The target is a heavy metal-associated domain-containing protein from an uncultured Gilvimarinus species.

Target sequence: MNNDIVSNTTEVKARGCCCAKPSQAKAGGGSSPSTDKDTPVYKLSVKGAHCGGCKARIEQALSSVAGVTGATMDLESGIALVSGSVAAEALLEALDGANYSASIID

Starting minibinder sequence: PIRDAYREAKGEADDDIVRADIDYVYELYERYKDSLSADELRDLFRKQFSYIFEDLRKNGEEEQIPFIERVKDRFIDAVN

This is the structural model for those sequences.
């Protein structure tokens, strides 16, 4: 908010980013930009979801978890599919907070 | 008739949860309309709407119940 006119606050220091970018972001540290087939897709068996509103609530609860990129509930199978960089336990806790019993299917 | 009831109910719904409820009832109708009798379709609707009522009560959306009751009656009446 202060325009102390300092337009050169952080530019020339890009060398630090450059050094880390080519070697580390590719191999170990930056797995998030690499899309491989092992992107986690969790399968959750959800109990007590019998209506379209239940489906919508479940998808909203799962999508609200940080790191989730997609959530789809199939009422007929009772299985929710979740993708993203997220811990499975966070998903189960989100559904438990919404009053749905769920478990991870391997 | 059932399609008209579905479109009218979706247009009158003011909540995404309720619209999803109506969507799924119509999906069940489309799936089973050729394999179930009229009496079986009405029972399917009654059971599905019963689930919707339970969900609305549990989540504090009881104000939607009179609307959903009307939707139920119109779906059931549209079955011959």
């Amino acid at each position: 908010m202060n325009n102390d006119i300092v337009s050169n606050t952080t530019e020339v220091k890009a060398r630090g980013c450059c050094c880390a970018k080519p070697s580390q972001a590719k191999a170990g540290g930056g797995s998030s930009p690499s899309t491989d087939k092992d992107t986690p897709v969790y399968k959750l068996s959800v109990k007590g979801a019998h209506c379209g509103g239940c489906k919508a609530r479940i998808e909203q609860a799962l999508s609200s978890v940080a790191g989730v990129t997609g959530a789809t509930m199939d009422l007929e199978s009772g299985i929710a599919l979740v993708s993203g960089s997220v811990a499975a336990e966070a998903l189960l806790e989100a559904l438990d907070g919404a009053n749905y019993s769920a478990s991870i299917i391997d | 008739p059932i399609r008209d009831a579905y479109r009218e109910a979706k247009g009158e719904a003011d909540d995404d949860i309720v619209r999803a409820d109506i969507d799924y009832v119509y999906e069940l109708y489309e799936r089973y309309k050729d394999s179930l009798s009229a009496d079986e379709l009405r029972d399917l609707f009654r059971k599905q709407f019963s689930y919707i009522f339970e969900d609305l009560r549990k989540n504090g959306e009881e104000e939607q119940i009179p609307f959903i009751e009307r939707v139920k009656d119109r779906f059931i009446d549209a079955v011959n």

Every structure here is predicted, and every effect on binding is a computed judgment of the interface, not a measurement.

What happens when A20L, D21Y and Y24R go into the binder's second helix? In the starting sequence, A20 rests against the target's G52, D21 hydrogen-bonds to the backbone of G52 and G53, and Y24 lies against C51, G52 and L75. Predicted binding is greatly reduced, and the variant cannot be placed reliably on the target. Glycines leave the target's backbone exposed, so bulkier side chains may prevent a close approach, though no single mutation can be blamed.

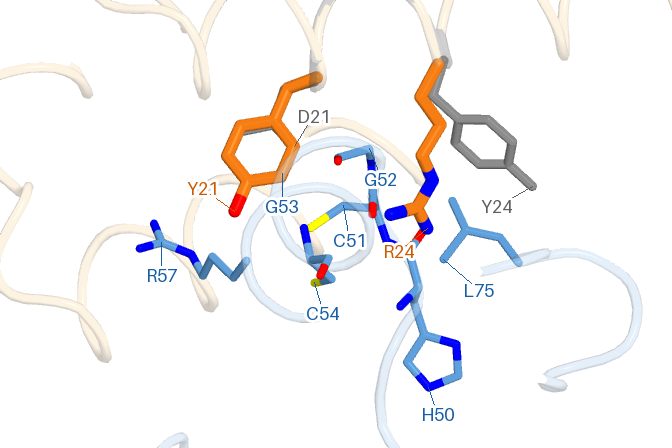
Y24R and D21Y overlaid on the parent's pose near target C51, G52, G53 and L75, with old side chains in gray, new ones in orange and target residues in blue. In every panel, a dashed line is a polar contact in that particular model; the text goes by what most predictions agree on, which may be fewer bonds.

How do Y24Q, R31N and N59W fare? Besides replacing that same tyrosine, they change R31, which forms a salt bridge with target E76, and N59, which touches target R57. The variant ranks lower. Q24 keeps the tyrosine's neighbors and adds a hydrogen bond to the target's G52 backbone, and W59 reaches target A98 as well as R57, but N31 makes no lasting contact. Losing the charge pair or the aromatic surface at position 24 may outweigh those gains.

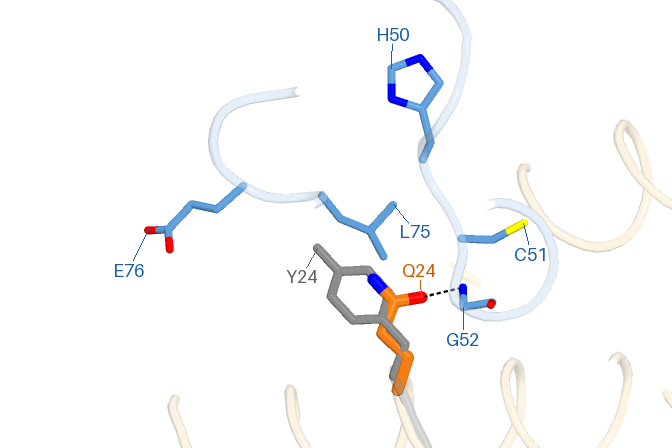
Y24Q beside target C51, G52 and L75.

What about I17K, Y24L and I52V? Binder I17 lies along the target helix at G53, A56 and R57, Y24 covers the patch around target C51, and I52 grazes that cysteine. This combination is expected to reduce affinity sharply, and no trustworthy complex emerges. One plausible cause is that lysine brings a positive charge close to the target's R57.

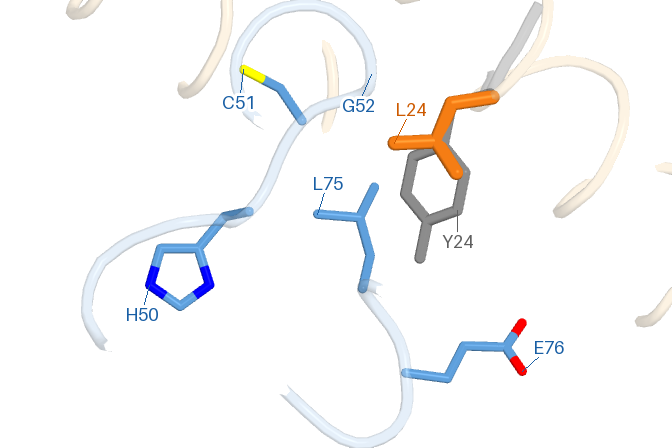
Y24L overlaid on the parent's pose, near target C51, G52 and L75.

Where do I17F, D21E and R31Q leave the design? The original residues meet the target's helix, glycine backbone and E76, respectively. Predicted binding is reduced. E21 preserves the backbone hydrogen bonds and leans on target C51 and G53, but F17 loses touch with G53, and Q31 only brushes E76. As with R31N, removing the positive charge may be part of the cost.

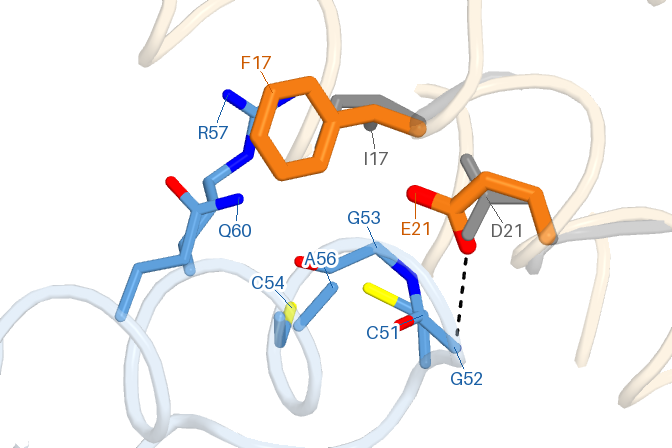
D21E and I17F near target G52, G53, A56 and R57, with the parent overlaid on the variant's pose.

What is the effect of R3E, R19K and R31K? Of these binder arginines, only R31 engages the target, through E76. Predicted binding is essentially unchanged, and the starting design remains the parent sequence. K31 still forms the salt bridge, which suggests that either positive side chain can serve here.

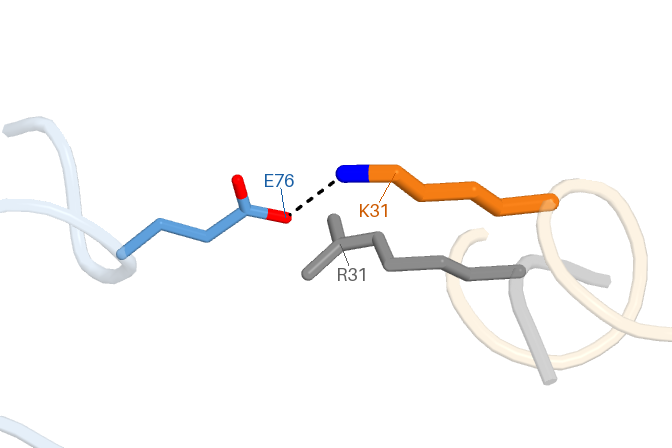
R31K opposite target E76.

How does the binder respond to I17N, Q48H and Y51H? I17 sits on the target helix, while in the binder's third helix Q48 hydrogen-bonds to the backbone of target H50 and Y51 rests against the same histidine. The variant ranks far lower. With no dependable binding arrangement to inspect, one can only infer that giving up a hydrophobic contact while altering both partners of H50 removes too much support.

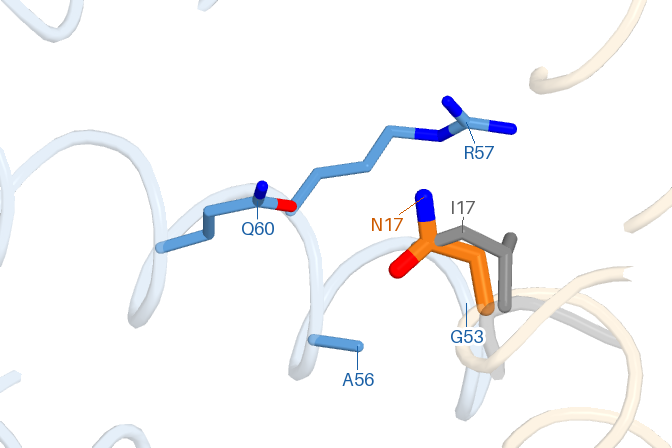
I17N near target G53, A56 and R57.

What comes of D21Y, Q48M and D55Q? D21 and Q48 both bond to the target's backbone, and D55 sits against target C51 and C54 while forming a salt bridge with R57. Expected affinity falls steeply, and the binder's position becomes uncertain. Methionine cannot replace glutamine's hydrogen bond and both acidic groups are gone, so lost polar anchoring is a likely explanation.

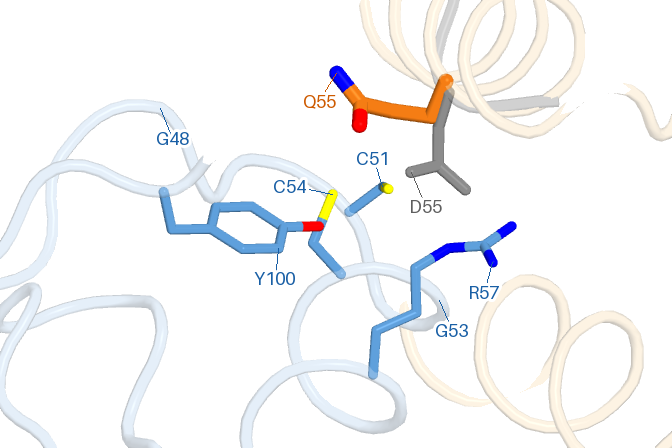
D55Q overlaid on the parent's pose, near target C51, C54 and R57.

Do I17V, Y51R and L56M change the picture? I17 contacts the target's G53, A56 and R57, Y51 contacts H50, and L56 only skims R57. The variant ranks below the parent sequence. V17 no longer reaches target A56, M56 has no stable contact, and R51 still meets target H50. A shorter side chain at 17 and the missing ring at 51 may make for a looser fit.

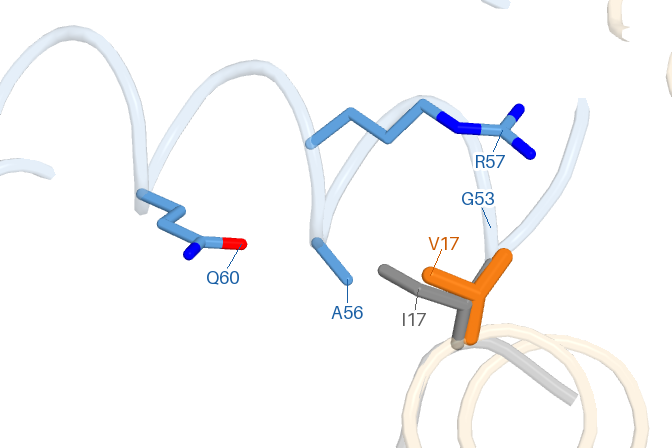
I17V beside target G53, A56 and R57.

What do L56H, K58R and N59Q do at the end of the third helix? L56 and N59 both lie by target R57, the leucine only marginally, and K58 has no regular partner on the target. Predicted binding is improved, and this variant becomes the parent sequence.

H56 still only grazes R57, but R58 now rests on target N99, and Q59 adds hydrogen bonds to N99 and the backbone of A98. Elsewhere, binder D55 gains a hydrogen bond to target Y100, while D21 gives up its bond to G52. The longer polar side chains probably help by extending the interface to the target's A98 to Y100 stretch, although the three mutations cannot be separated.

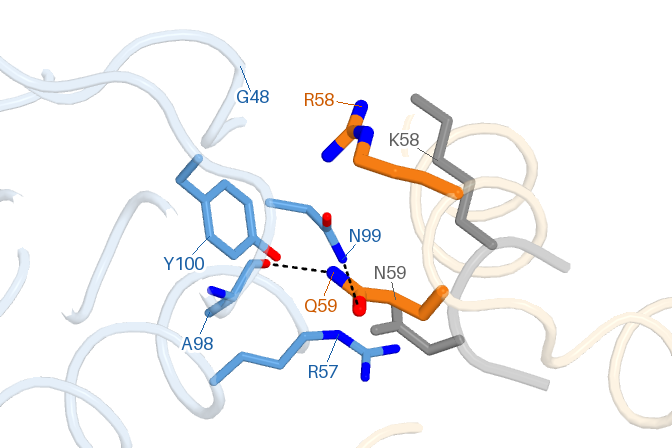
N59Q and K58R near target R57, A98, N99 and Y100.

How does the new parent sequence take A20V, D55L and Q59Y? A20 skims the target's G52, G53 and A56, D55 bonds with R57 and Y100, and Q59 bonds with A98 and N99. The mutations are expected to reduce affinity greatly, and they yield no convincing complex. Leucine is close to aspartate in size but offers neither its charge nor its hydrogen bonding, which may be the problem.

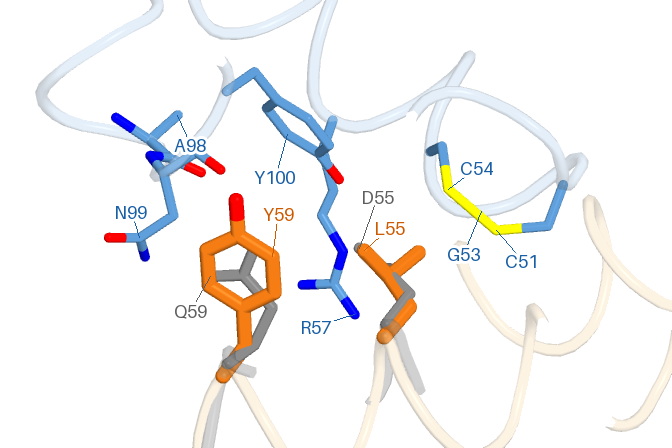
D55L and Q59Y overlaid on the parent's pose, near target R57, A98, N99 and Y100.

What if the mutations are D21I, Y51L and R58K? The outgoing residues contact the target's G53 backbone, H50 and N99, in that order. This variant ranks much lower. I21 sits against target G52 and G53 without a hydrogen bond, and L51 and K58 disengage. Binder I52 settles onto target C51, but D55 loses its bond to Y100 and Q59 its bond to A98. The added hydrophobic contact seems a poor trade for these losses.

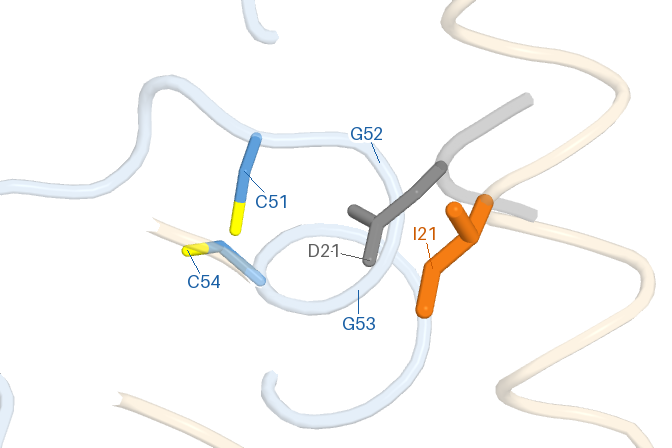
D21I beside target G52 and G53.

How do E27D, Q48L and Y51N compare with the parent sequence? Binder E27 sits near the similarly charged target E76, while Q48 and Y51 hold target H50. Predicted binding is reduced. D27 is clear of E76 and N51 still touches H50, but L48 makes no sustained contact. Any relief from charge repulsion appears too small to offset the lost hydrogen bond and aromatic ring.

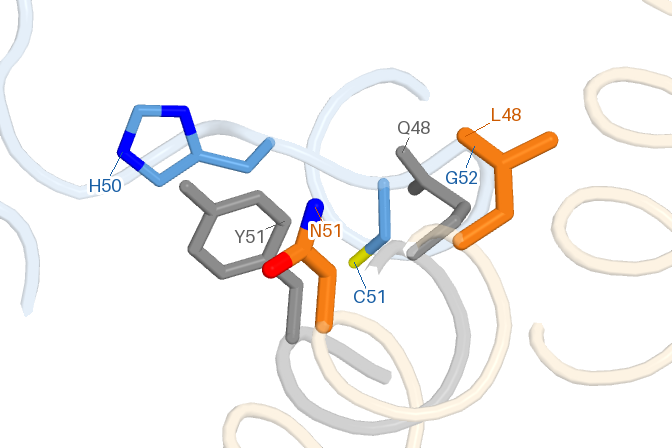
Y51N and Q48L around target H50.

What follows from D21S, Q48E and Q59Y? Each original side chain hydrogen-bonds to the target's backbone, at G53, H50 and A98 respectively, and Q59 also bonds to N99. A large drop in affinity is expected. S21 and Y59 retain their backbone bonds, but the link to target N99 disappears and E48 hardly meets H50. Glutamine's amide can donate a hydrogen bond where charged glutamate cannot, which may explain the change at position 48.

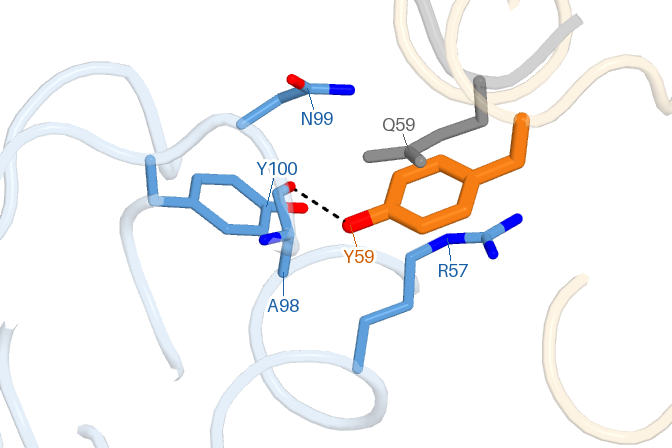
Q59Y near target R57, A98 and N99.

Do I2M, E8A and K47R make a difference? The first two lie in the binder's first helix and the other in its third, and none of the original residues consistently touches the target. The variant ranks higher and is carried forward as the parent sequence. The new side chains make no steady contact either, so the interface does not explain the gain.

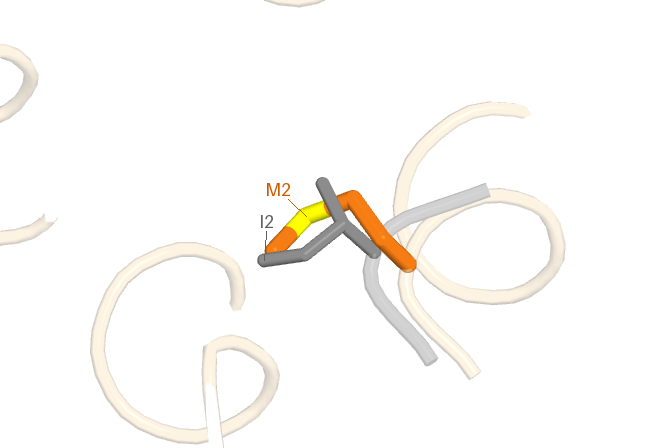
I2M in the binder's first helix, with no target residue close enough to show.

Where does a variant with A20K, Q48R and D55L land? A20 lightly contacts the target near G52 and G53, Q48 bonds to H50, and D55 pairs with R57 and Y100. It ranks far below the parent sequence, with no reliable placement on the target. Adding positive charges while removing an acid probably suits the surface around target R57 poorly, and lysine may also crowd the glycines.

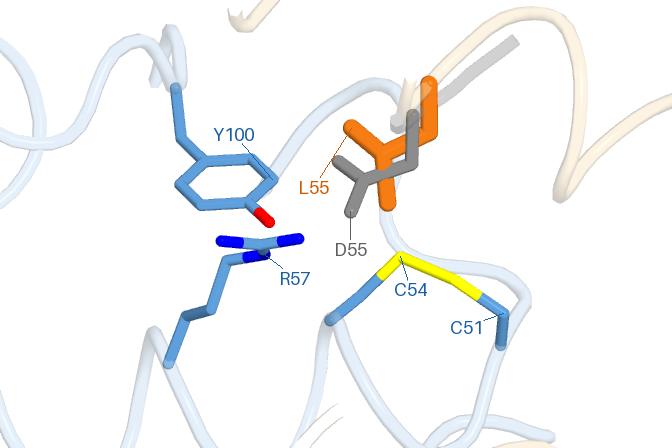
D55L overlaid on the parent's pose, near target C51, C54, R57 and Y100.

What do D16S, V25A and E63Y bring? Binder D16 and V25 belong to the second helix and E63 to the fourth, all without lasting target contacts. The set is expected to enhance affinity, and it joins the parent sequence. The replacements do not engage the target either, so contacts offer no explanation. An indirect effect on the binder's shape or charge is possible.

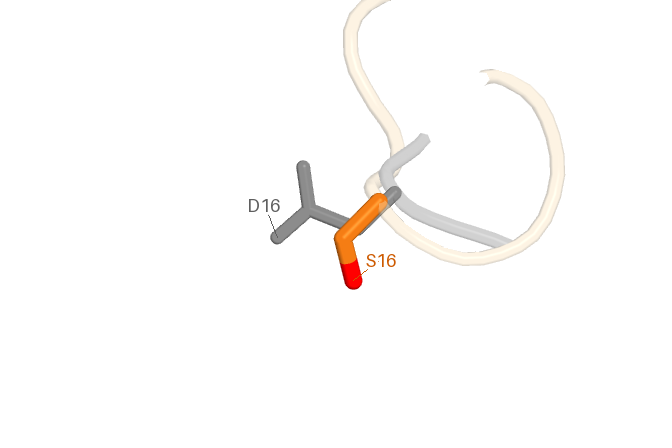
D16S in the binder's second helix, with no target residue close enough to show.

And how about A9S, A38V and D73E? These positions, in the binder's first, third and fourth helices, have no regular contact with the target. Predicted binding stays about the same, so the parent sequence is kept. The new residues also lack target partners, consistent with a neutral result.

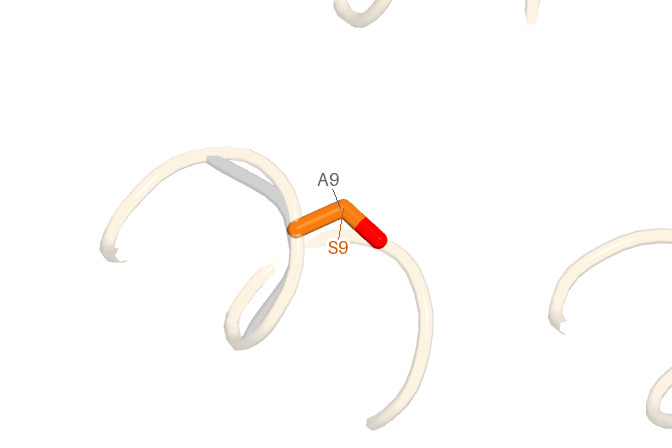
A9S with the parent overlaid on the variant's pose and no target residue close enough to show.

What happens with A20K, Q48E and Q59D? A20 skims the target's glycines, Q48 bonds to its H50 backbone, and Q59 lies on R57 while bonding to A98 and N99. Predicted binding is strongly reduced, and no well-defined complex results. Aspartate may be too short to make glutamine's bonds at 59. Every variant that enlarges binder A20 also ranks far lower, though always alongside other mutations.

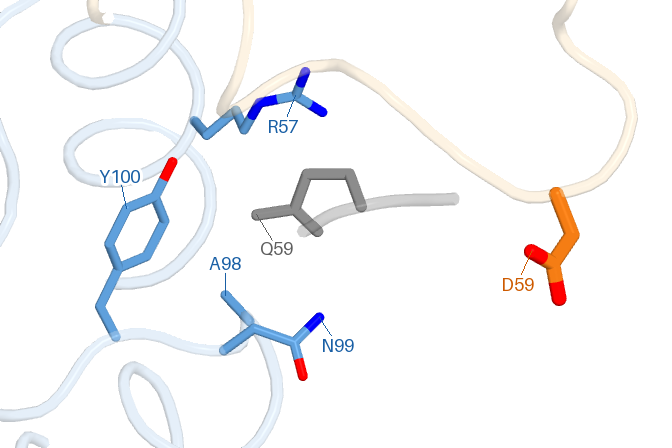
Q59D overlaid on the parent's pose, near target R57, A98 and N99.

The best design overall combines L56H, K58R and N59Q with I2M, E8A and K47R, plus D16S, V25A and E63Y. It ranks far higher than the starting sequence, and its interface is predicted with confidence.

Final sequence: PMRDAYRAAKGEADDSIVRADIDYAYELYERYKDSLSADELRDLFRRQFSYIFEDHRRQGEEYQIPFIERVKDRFIDAVN

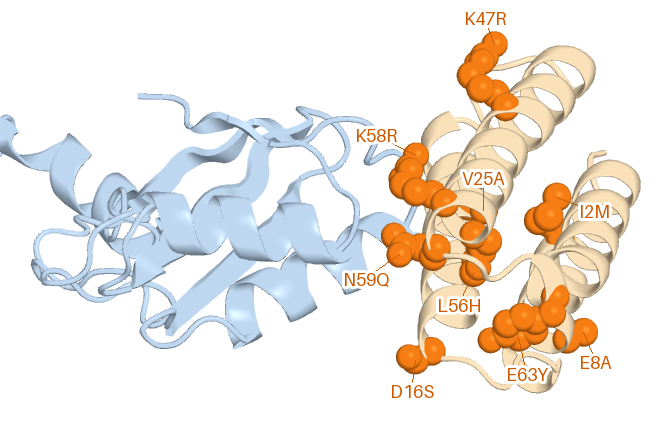
The final complex, with the target in pale blue, the binder in pale orange and side chains that differ from the start as orange spheres.

So what does this target want from a binder? The predictions favor well-placed polar groups flanked by hydrophobic and aromatic contacts. On the binder's second helix, that means isoleucine at 17 against target G53 and R57, a small residue at 20, and a hydrogen-bond acceptor such as aspartate at 21 for the G53 backbone. Tyrosine at 24 covers target C51, G52 and L75 and bonds to E76, which also pairs with arginine or lysine at 31.

On the third helix, the predictions favor glutamine at 48 and tyrosine at 51 for target H50, and aspartate at 55 for target R57 and Y100, with binder E61 in the following loop also pairing with R57. Long polar side chains, arginine at 58 and glutamine at 59, extend the interface to target A98 and N99.

The changes to avoid appear to be bulk at 20, hydrophobic or aromatic replacements at 21, loss of charge at 31 or 55, and substitution of Q48 or Y51. Because the mutations all come in groups, these preferences are inferred from patterns across variants and are not established for any position alone.